# Nanobody replacements at the interface with a carrier domain-containing protein

The target was a carrier domain-containing protein from the Bacteroidota/Chlorobiota group.

Target sequence: MEKINHILADTLKIPFERTKENLGMDDVDHWDSLSHMNLIVAIEDAFGIELSGDDIAEMTTFNAIRTTISKYI

Starting nanobody, numbered sequentially along the chain: EVQLQASGGGLVQAGGSLRLSCAASGRIGRKSVMAWFRQAPGKEREFVTAILWSANITSYTDSVKGRFTISRDNAKNTVYLEMNSLKPEDTAVYYCATVDAKYATGLETGNVELYWGQGTQVTVSS

Backbone model:
Amino acid sequence: MEKINHILADTLKIPFERTKENLGMDDVDHWDSLSHMNLIVAIEDAFGIELSGDDIAEMTTFNAIRTTISKYI
Amino acid sequence: EVQLQASGGGLVQAGGSLRLSCAASGRIGRKSVMAWFRQAPGKEREFVTAILWSANITSYTDSVKGRFTISRDNAKNTVYLEMNSLKPEDTAVYYCATVDAKYATGLETGNVELYWGQGTQVTVSS
């Protein structure tokens, strides 16, 4: 889970401590559709996984992201 | 190397519709973002829309939201741009490009190096 939080901080350009909150796309200025594309690929690369379209559609908050990734590890 | 070919442009009346195609010469990777840009006469090339190849994540510049739809056909290695409710200000040469998704945020800002093929002319008459 800490690995996911580092990816969130780096990709969305937020302080690491903010990654411990359950922020959504509306809460983060740099989290838009383009950075979401970047985030998805960064997660897939880091964990060696391939996310489904249904997985990606659910990944709109930090908790949803962590829950979705936990299914694969 | 993947080469991209844009096609489907033409002359259309305001309020009309067109569908552009961007065909790739080879396999498009799941990490690829396919994007459309346009350049009006005397203007800089500008970002229009993008799609992540592996998923249905799309982005649109504000001026085309609700009117343009980007889509993909994985079997044909082709991206489409459905343009509806066309306006004279949509008149431009339209280009497609691809970039690795890790550089996707640079598409809108121009902070990414892109390789351009021939564009397709779209002309919207009033």

All structures and effects on binding reported here were computed, not measured.

## CDR1 and CDR3 near target Val41

Step 1. For K31Y + I51T, predicted binding improved relative to the starting design. Binder Lys31 had rested on target Val41 and formed a salt bridge with Asp45. In a shifted pose, Tyr31 lay against target Met37 and Val41 and hydrogen-bonded to Glu44, a plausible fit for a ring with a polar tip. Binder Thr51 made no stable contact, and Arg30 gained a hydrogen bond to the backbone of target Leu51. Both replacements entered the baseline, although their contributions could not be separated.

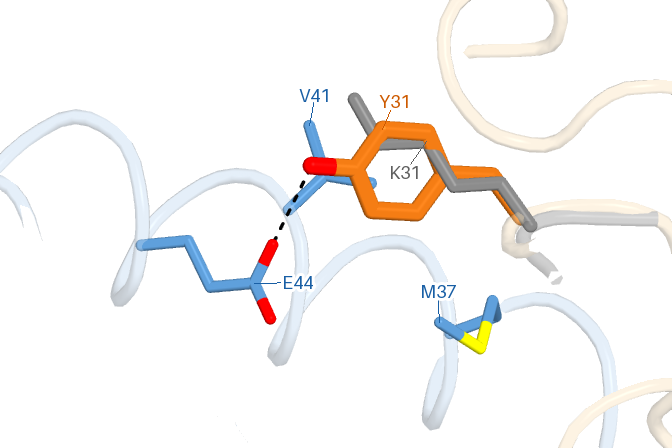
K31Y near target Met37, Val41 and Glu44, with the old binder superimposed on the new pose, the old side chain in gray, the new one in orange and target residues in blue. Dashes in these pictures mark polar contacts in a single prediction; the description keeps to bonds found in a majority of the models.

Step 2. The K102R + T105E variant was predicted to bind about as well as the baseline. Binder Arg102 packed against target Val41, which the lysine had only grazed, while Glu105 remained as peripheral as the threonine. Binder Ala55 lost contact with target Gly53, perhaps offsetting any gain. The baseline was retained.

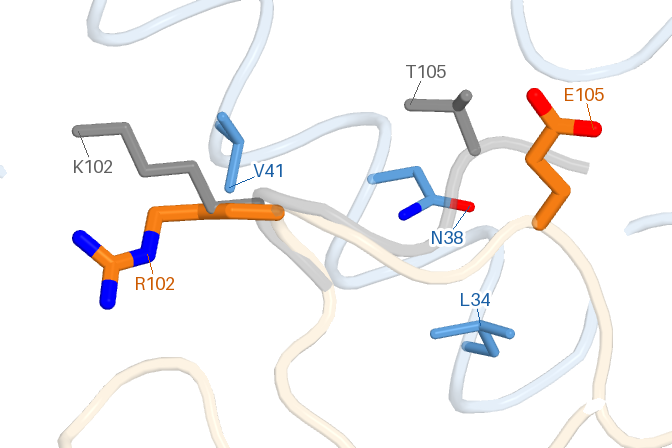
K102R + T105E with target Leu34, Asn38 and Val41.

Step 3. Bearing D100Y + K102R, the binder was predicted to bind less strongly. Neither aspartate nor tyrosine at binder position 100 engaged the target steadily, and Arg102 merely brushed target Asn38. Binder Ala101 and Ala104 lost their backbone hydrogen bonds to Asn38, suggesting that CDR3 was less well seated. Neither replacement was kept.

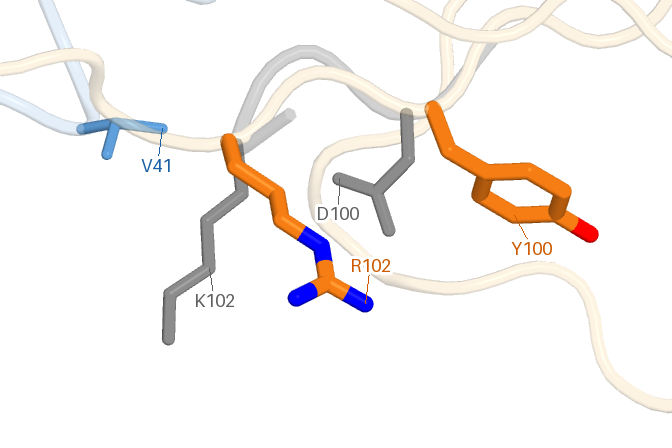
D100Y + K102R with target Val41.

Step 4. With Y31F + A55L, predicted binding deteriorated sharply, and the variant could not be placed reliably on the target. Phenylalanine removed the hydroxyl that binder Tyr31 could offer to target Glu44. Leucine added bulk where binder Ala55 had fitted against target Gly53, Ile56 and Ala57. Either could have been responsible, and both were discarded.

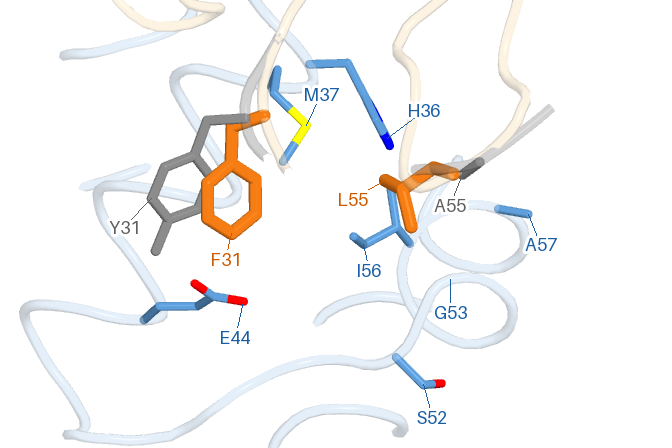
Y31F + A55L superimposed on the earlier pose, with target Met37, Glu44, Gly53, Ile56 and Ala57.

Step 5. The S32Y + K102R variant was a stronger predicted binder than the baseline. Binder Arg102 again packed against target Val41, whereas position 32 had no persistent contact before or after. Since K102R had brought no gain with other partners, Tyr32 may have acted indirectly on loop shape, but the contacts did not explain the difference. Both replacements were carried forward.

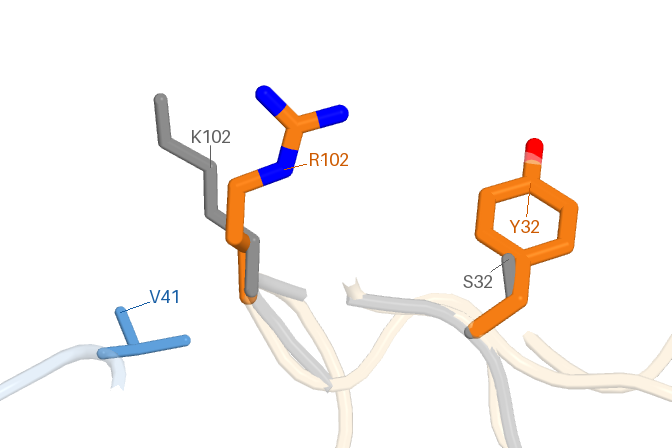
S32Y + K102R with target Val41.

## CDR2 near target Ser33 and Met37

Step 6. Carrying L52F + T105E, the binder was expected to bind far less strongly, and no dependable pose emerged. Binder Leu52 had sat against target Ser33 and Met37, while Thr105 lay at the edge of Leu34 and Asn38. A rigid phenyl ring may have been hard to accommodate in this arrangement, though the added charge could also have contributed. The baseline stood.

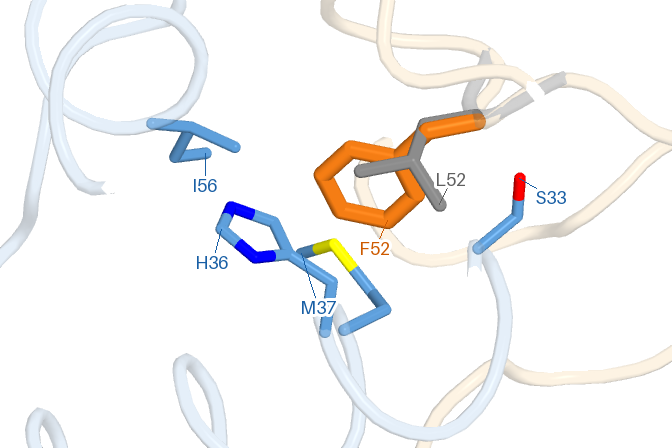
L52F superimposed on the earlier pose, with target Ser33, His36, Met37 and Ile56.

Step 7. For T58S + T105E, predicted binding fell far below the baseline. Old and new residues alike made only glancing contacts, binder position 58 with target Ser33 and position 105 with Leu34 and Asn38. Losing two β-branched threonines might have altered the binder's local conformation, but nothing in the contacts accounted for so large a drop. The pair was dropped.

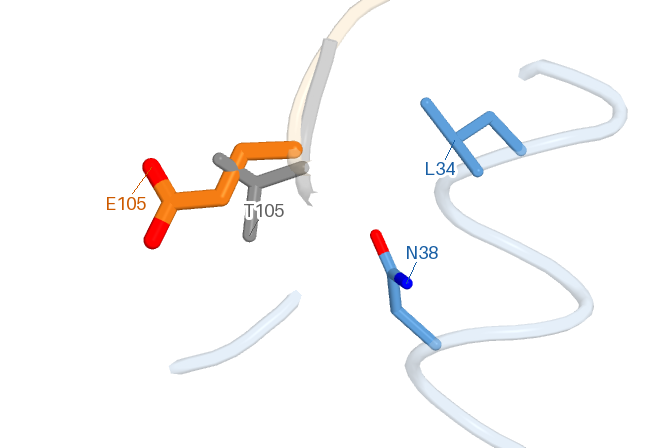
T105E with target Leu34 and Asn38.

Step 8. The L52F + D100Y variant was a much weaker predicted binder, with an uncertain placement. It enlarged binder Leu52, which had touched target Ser33 and Met37, and put a second ring at position 100, where aspartate had made no lasting contact. The added bulk may not have suited the baseline pose, and neither replacement was adopted.

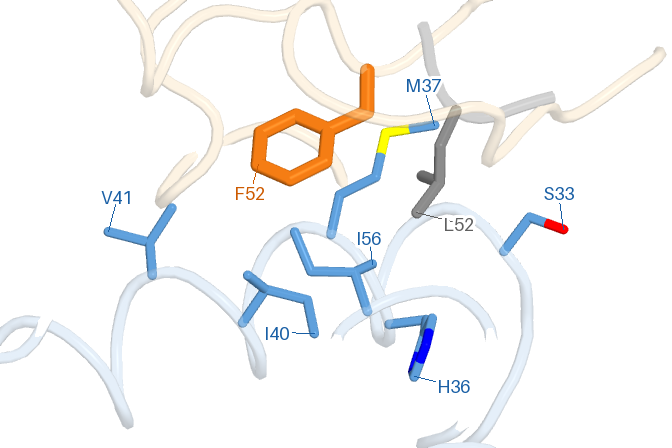
L52F with target Ser33, Met37, Ile40 and Val41.

Step 9. With L52F + T58S, the binder was again predicted to bind far less strongly and lacked a credible pose. Both replaced binder residues had bordered target Ser33, Thr58 only lightly. Phe52 was common to three unplaceable variants of this baseline, suggesting a poor fit here, although it was never tested alone. The baseline was unchanged.

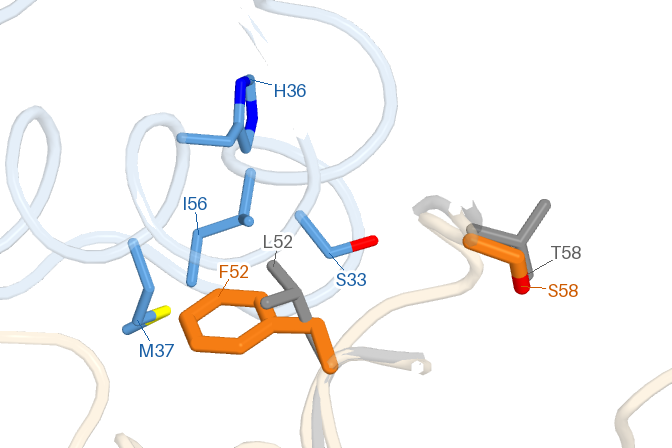
L52F + T58S superimposed on the earlier pose, with target Ser33, His36, Met37 and Ile56.

Step 10. For Y31K + L52F, predicted binding deteriorated. The pose shifted, and binder Phe52 settled on target Met37, Ile40 and Val41, a hydrophobic patch suited to a ring. Restored Lys31 touched target Val41 but lacked the tyrosine's Met37 contact and Glu44 hydrogen bond, and formed no salt bridge. Binder Ala50 also lost a backbone hydrogen bond to target Ser33. These losses apparently outweighed the new packing, and the variant was set aside.

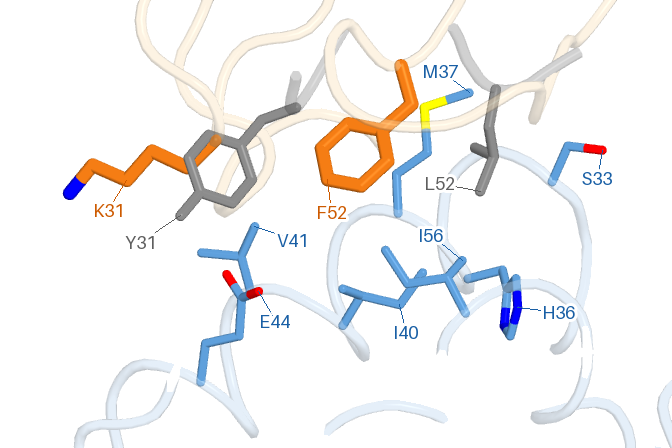
Y31K + L52F with target Met37, Ile40, Val41 and Glu44.

Step 11. The S54G + S59T variant was predicted to be far weaker than the baseline. Binder Thr59 preserved the serine's hydrogen bonds to target Ser33 and added contact with Asp32. Binder Gly54 gave up light contacts with target Met37 and Ile56, and Arg30 no longer packed against target Glu50. Glycine may have loosened CDR2, but these modest changes did not clearly explain the loss. Neither replacement was kept.

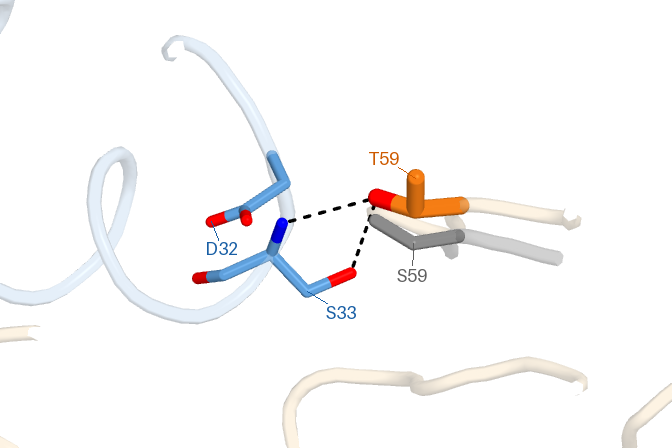
S59T with target Asp32 and Ser33.

## The target's helical face from Leu34 to Asp45

Step 12. Bearing Y31K + D100Y, the binder was predicted to bind more strongly. In a shifted pose, binder Lys31 gave up the tyrosine's contacts with target Met37 and Glu44 but recovered its salt bridge to Asp45. Binder Tyr100, unlike the aspartate, reached the target, packing on Val41 and hydrogen-bonding to Asp45. Binder Arg30 gained a salt bridge to target Glu50.

Each replacement had previously appeared in weaker variants, so the two may have cooperated: removing the ring at position 31 could have made room for one at position 100, while removing Asp100 eliminated a negative charge near an acidic surface. This variant became the baseline.

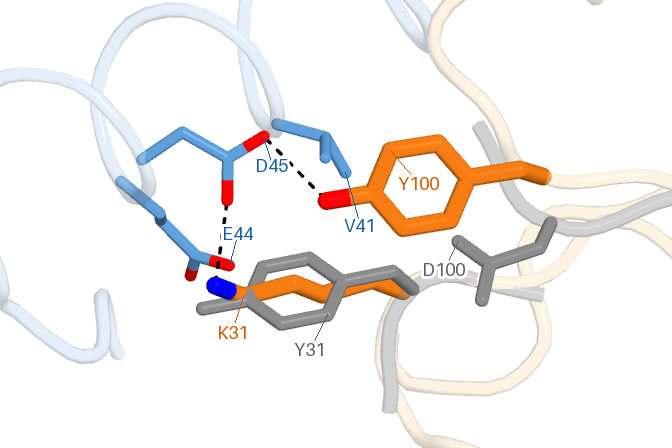
Y31K + D100Y with target Val41, Glu44 and Asp45, the old binder superimposed on the new pose.

Step 13. For L52F + T105E, predicted binding improved on this baseline. Binder Phe52 spanned target Met37, Ile40 and Val41, where leucine had reached only Met37. Binder Glu105 kept the threonine's contacts with target Leu34 and Ser35 and added a hydrogen bond to Asn38. Binder Ala101 and Ala104 also closed onto target Met37, although Arg102 lost a salt bridge to target Asp45. The same pair had been strongly unfavorable in step 6, suggesting that it depended on the pose adopted with Lys31 and Tyr100. Both replacements were carried forward.

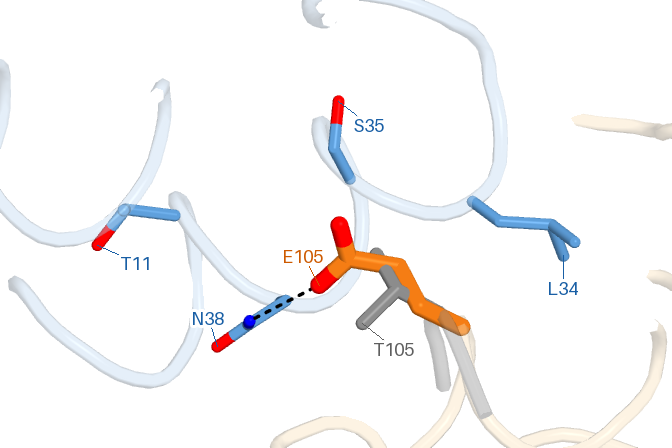
T105E with target Leu34, Ser35 and Asn38.

Step 14. The T58Y + R102G variant was a far weaker predicted binder than the baseline. Binder Tyr58 preserved the backbone hydrogen bond to target Ser33. Arg102 had hydrogen-bonded to target Asn38 and lain along Asn38, Val41 and Ala42, a surface that glycine scarcely reached. Binder Glu105 also lost its hold on target Leu34 and Asn38. Removing the long side chain was the more visible cause, though Tyr58 could not be excluded. The baseline was retained.

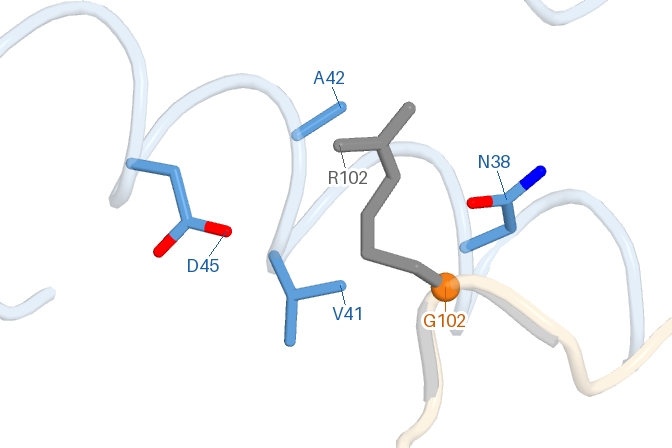
R102G with target Asn38, Val41, Ala42 and Asp45.

Step 15. With F52Y + A101V, the binder was expected to bind much less strongly, and its position was unresolved. Binder Phe52 and Ala101 had both packed on target Met37 and Val41. A hydroxyl on the ring may have been unwelcome in this nonpolar patch, or valine may have crowded a space that fitted alanine. Both were discarded.

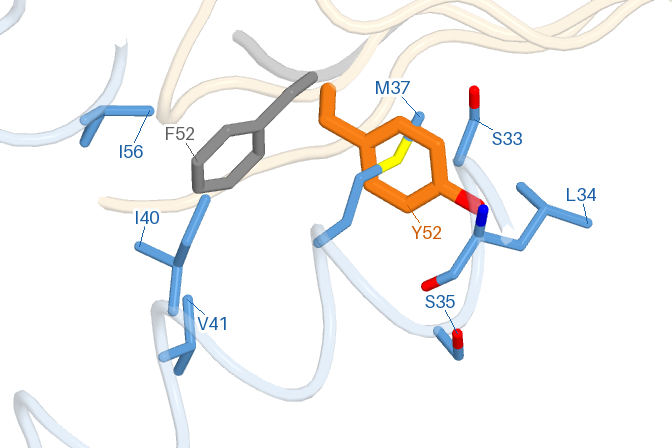
F52Y superimposed on the earlier pose, with target Met37, Ile40 and Val41.

## Polar contacts and the region around target Ile56

Step 16. For R30H + Y100R, predicted binding deteriorated severely, leaving no reliable pose. Binder Arg30 had formed a salt bridge with target Glu44, packed on Glu50 and hydrogen-bonded to the Leu51 backbone. Shorter, mostly neutral histidine was unlikely to do all three. Arginine at binder position 100 complemented target Asp45 in charge, but sacrificed the ring that had covered Val41. The baseline stood.

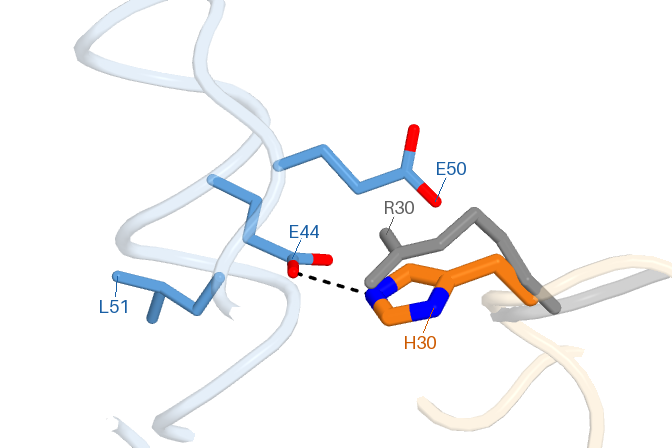
R30H with target Glu44, Glu50 and Leu51.

Step 17. The T58A + R102K variant was predicted to be far weaker than the baseline. Binder Ala58 retained the backbone hydrogen bond to target Ser33. Lys102 kept contact with target Val41 and bonded to Asn38 through its backbone, but lost the arginine's packing on Asn38 and Ala42. Charge alone may therefore have been insufficient, although the loss of Thr58 could also have mattered. Neither replacement was adopted.

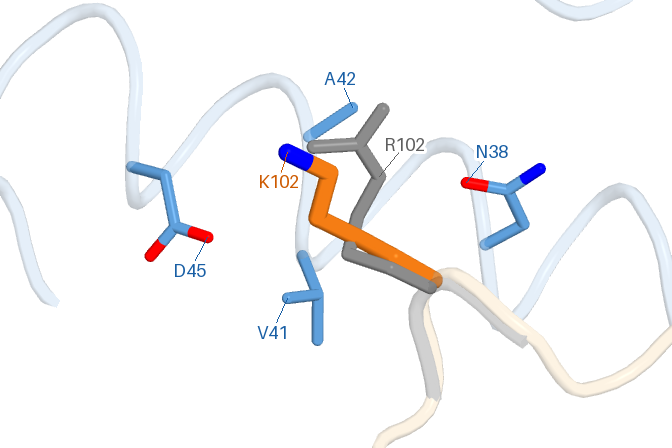
R102K with target Asn38, Val41, Ala42 and Asp45.

Step 18. Bearing A55L + I57V, the binder was predicted to bind far less strongly. Binder Leu55 touched target Ile56, as alanine had. Binder Ile57 had packed against target Ser33, His36 and Met37, but valine, one carbon smaller, held none of these contacts. Binder Thr58 also lost its backbone hydrogen bond to target Ser33. The loss of packing at position 57 seemed the likelier cause, and the variant was discarded.

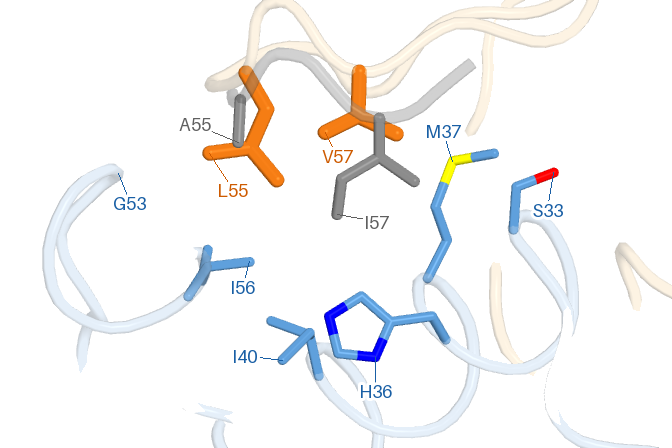
A55L + I57V with target Ser33, His36, Met37 and Ile56.

## The interface as a whole

The best design came from step 13 and differed from the start by S32Y + I51T + L52F + D100Y + K102R + T105E, with Lys31 restored. Its predicted binding was far stronger, and its interface was modelled with confidence.

Final sequence: EVQLQASGGGLVQAGGSLRLSCAASGRIGRKYVMAWFRQAPGKEREFVTATFWSANITSYTDSVKGRFTISRDNAKNTVYLEMNSLKPEDTAVYYCATVYARYAEGLETGNVELYWGQGTQVTVSS

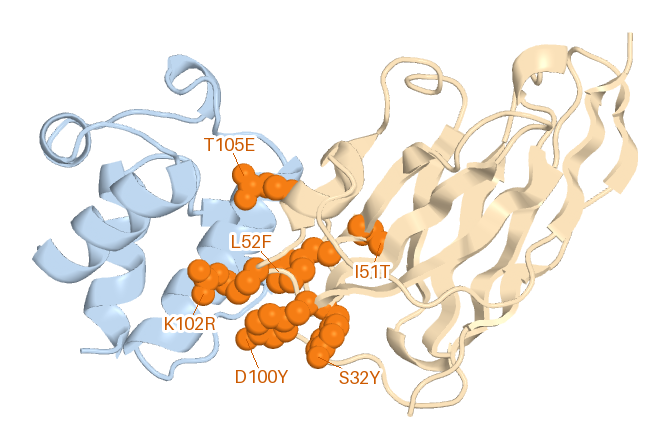
The final complex, with the target in pale blue, the binder in pale orange and side chains differing from the start as orange spheres.

The predictions favored nonpolar coverage of target Met37, Ile40 and Val41, supplied by binder Phe52 together with Val33, Ile57 and the small Ala101 and Ala104. At the acidic edge, they favored binder Arg30 against target Glu44, and Lys31 and Tyr100 against target Asp45. Around target Asn38, they favored long hydrogen-bonding side chains, binder Arg102 and Glu105. Binder Thr58 held target Ser33 through its backbone, and every variant replacing it fared much worse.

The predictions disfavored variants that shortened binder positions 30, 57 or 102, enlarged Ala55 or Ala101, or added a hydroxyl to Phe52. Because replacements were always paired, these preferences remained inferences. Added aromatic bulk was best avoided at positions 52 and 100 while Tyr31 was present, and was favored only in the pose where Lys31 and Tyr100 both engaged target Asp45.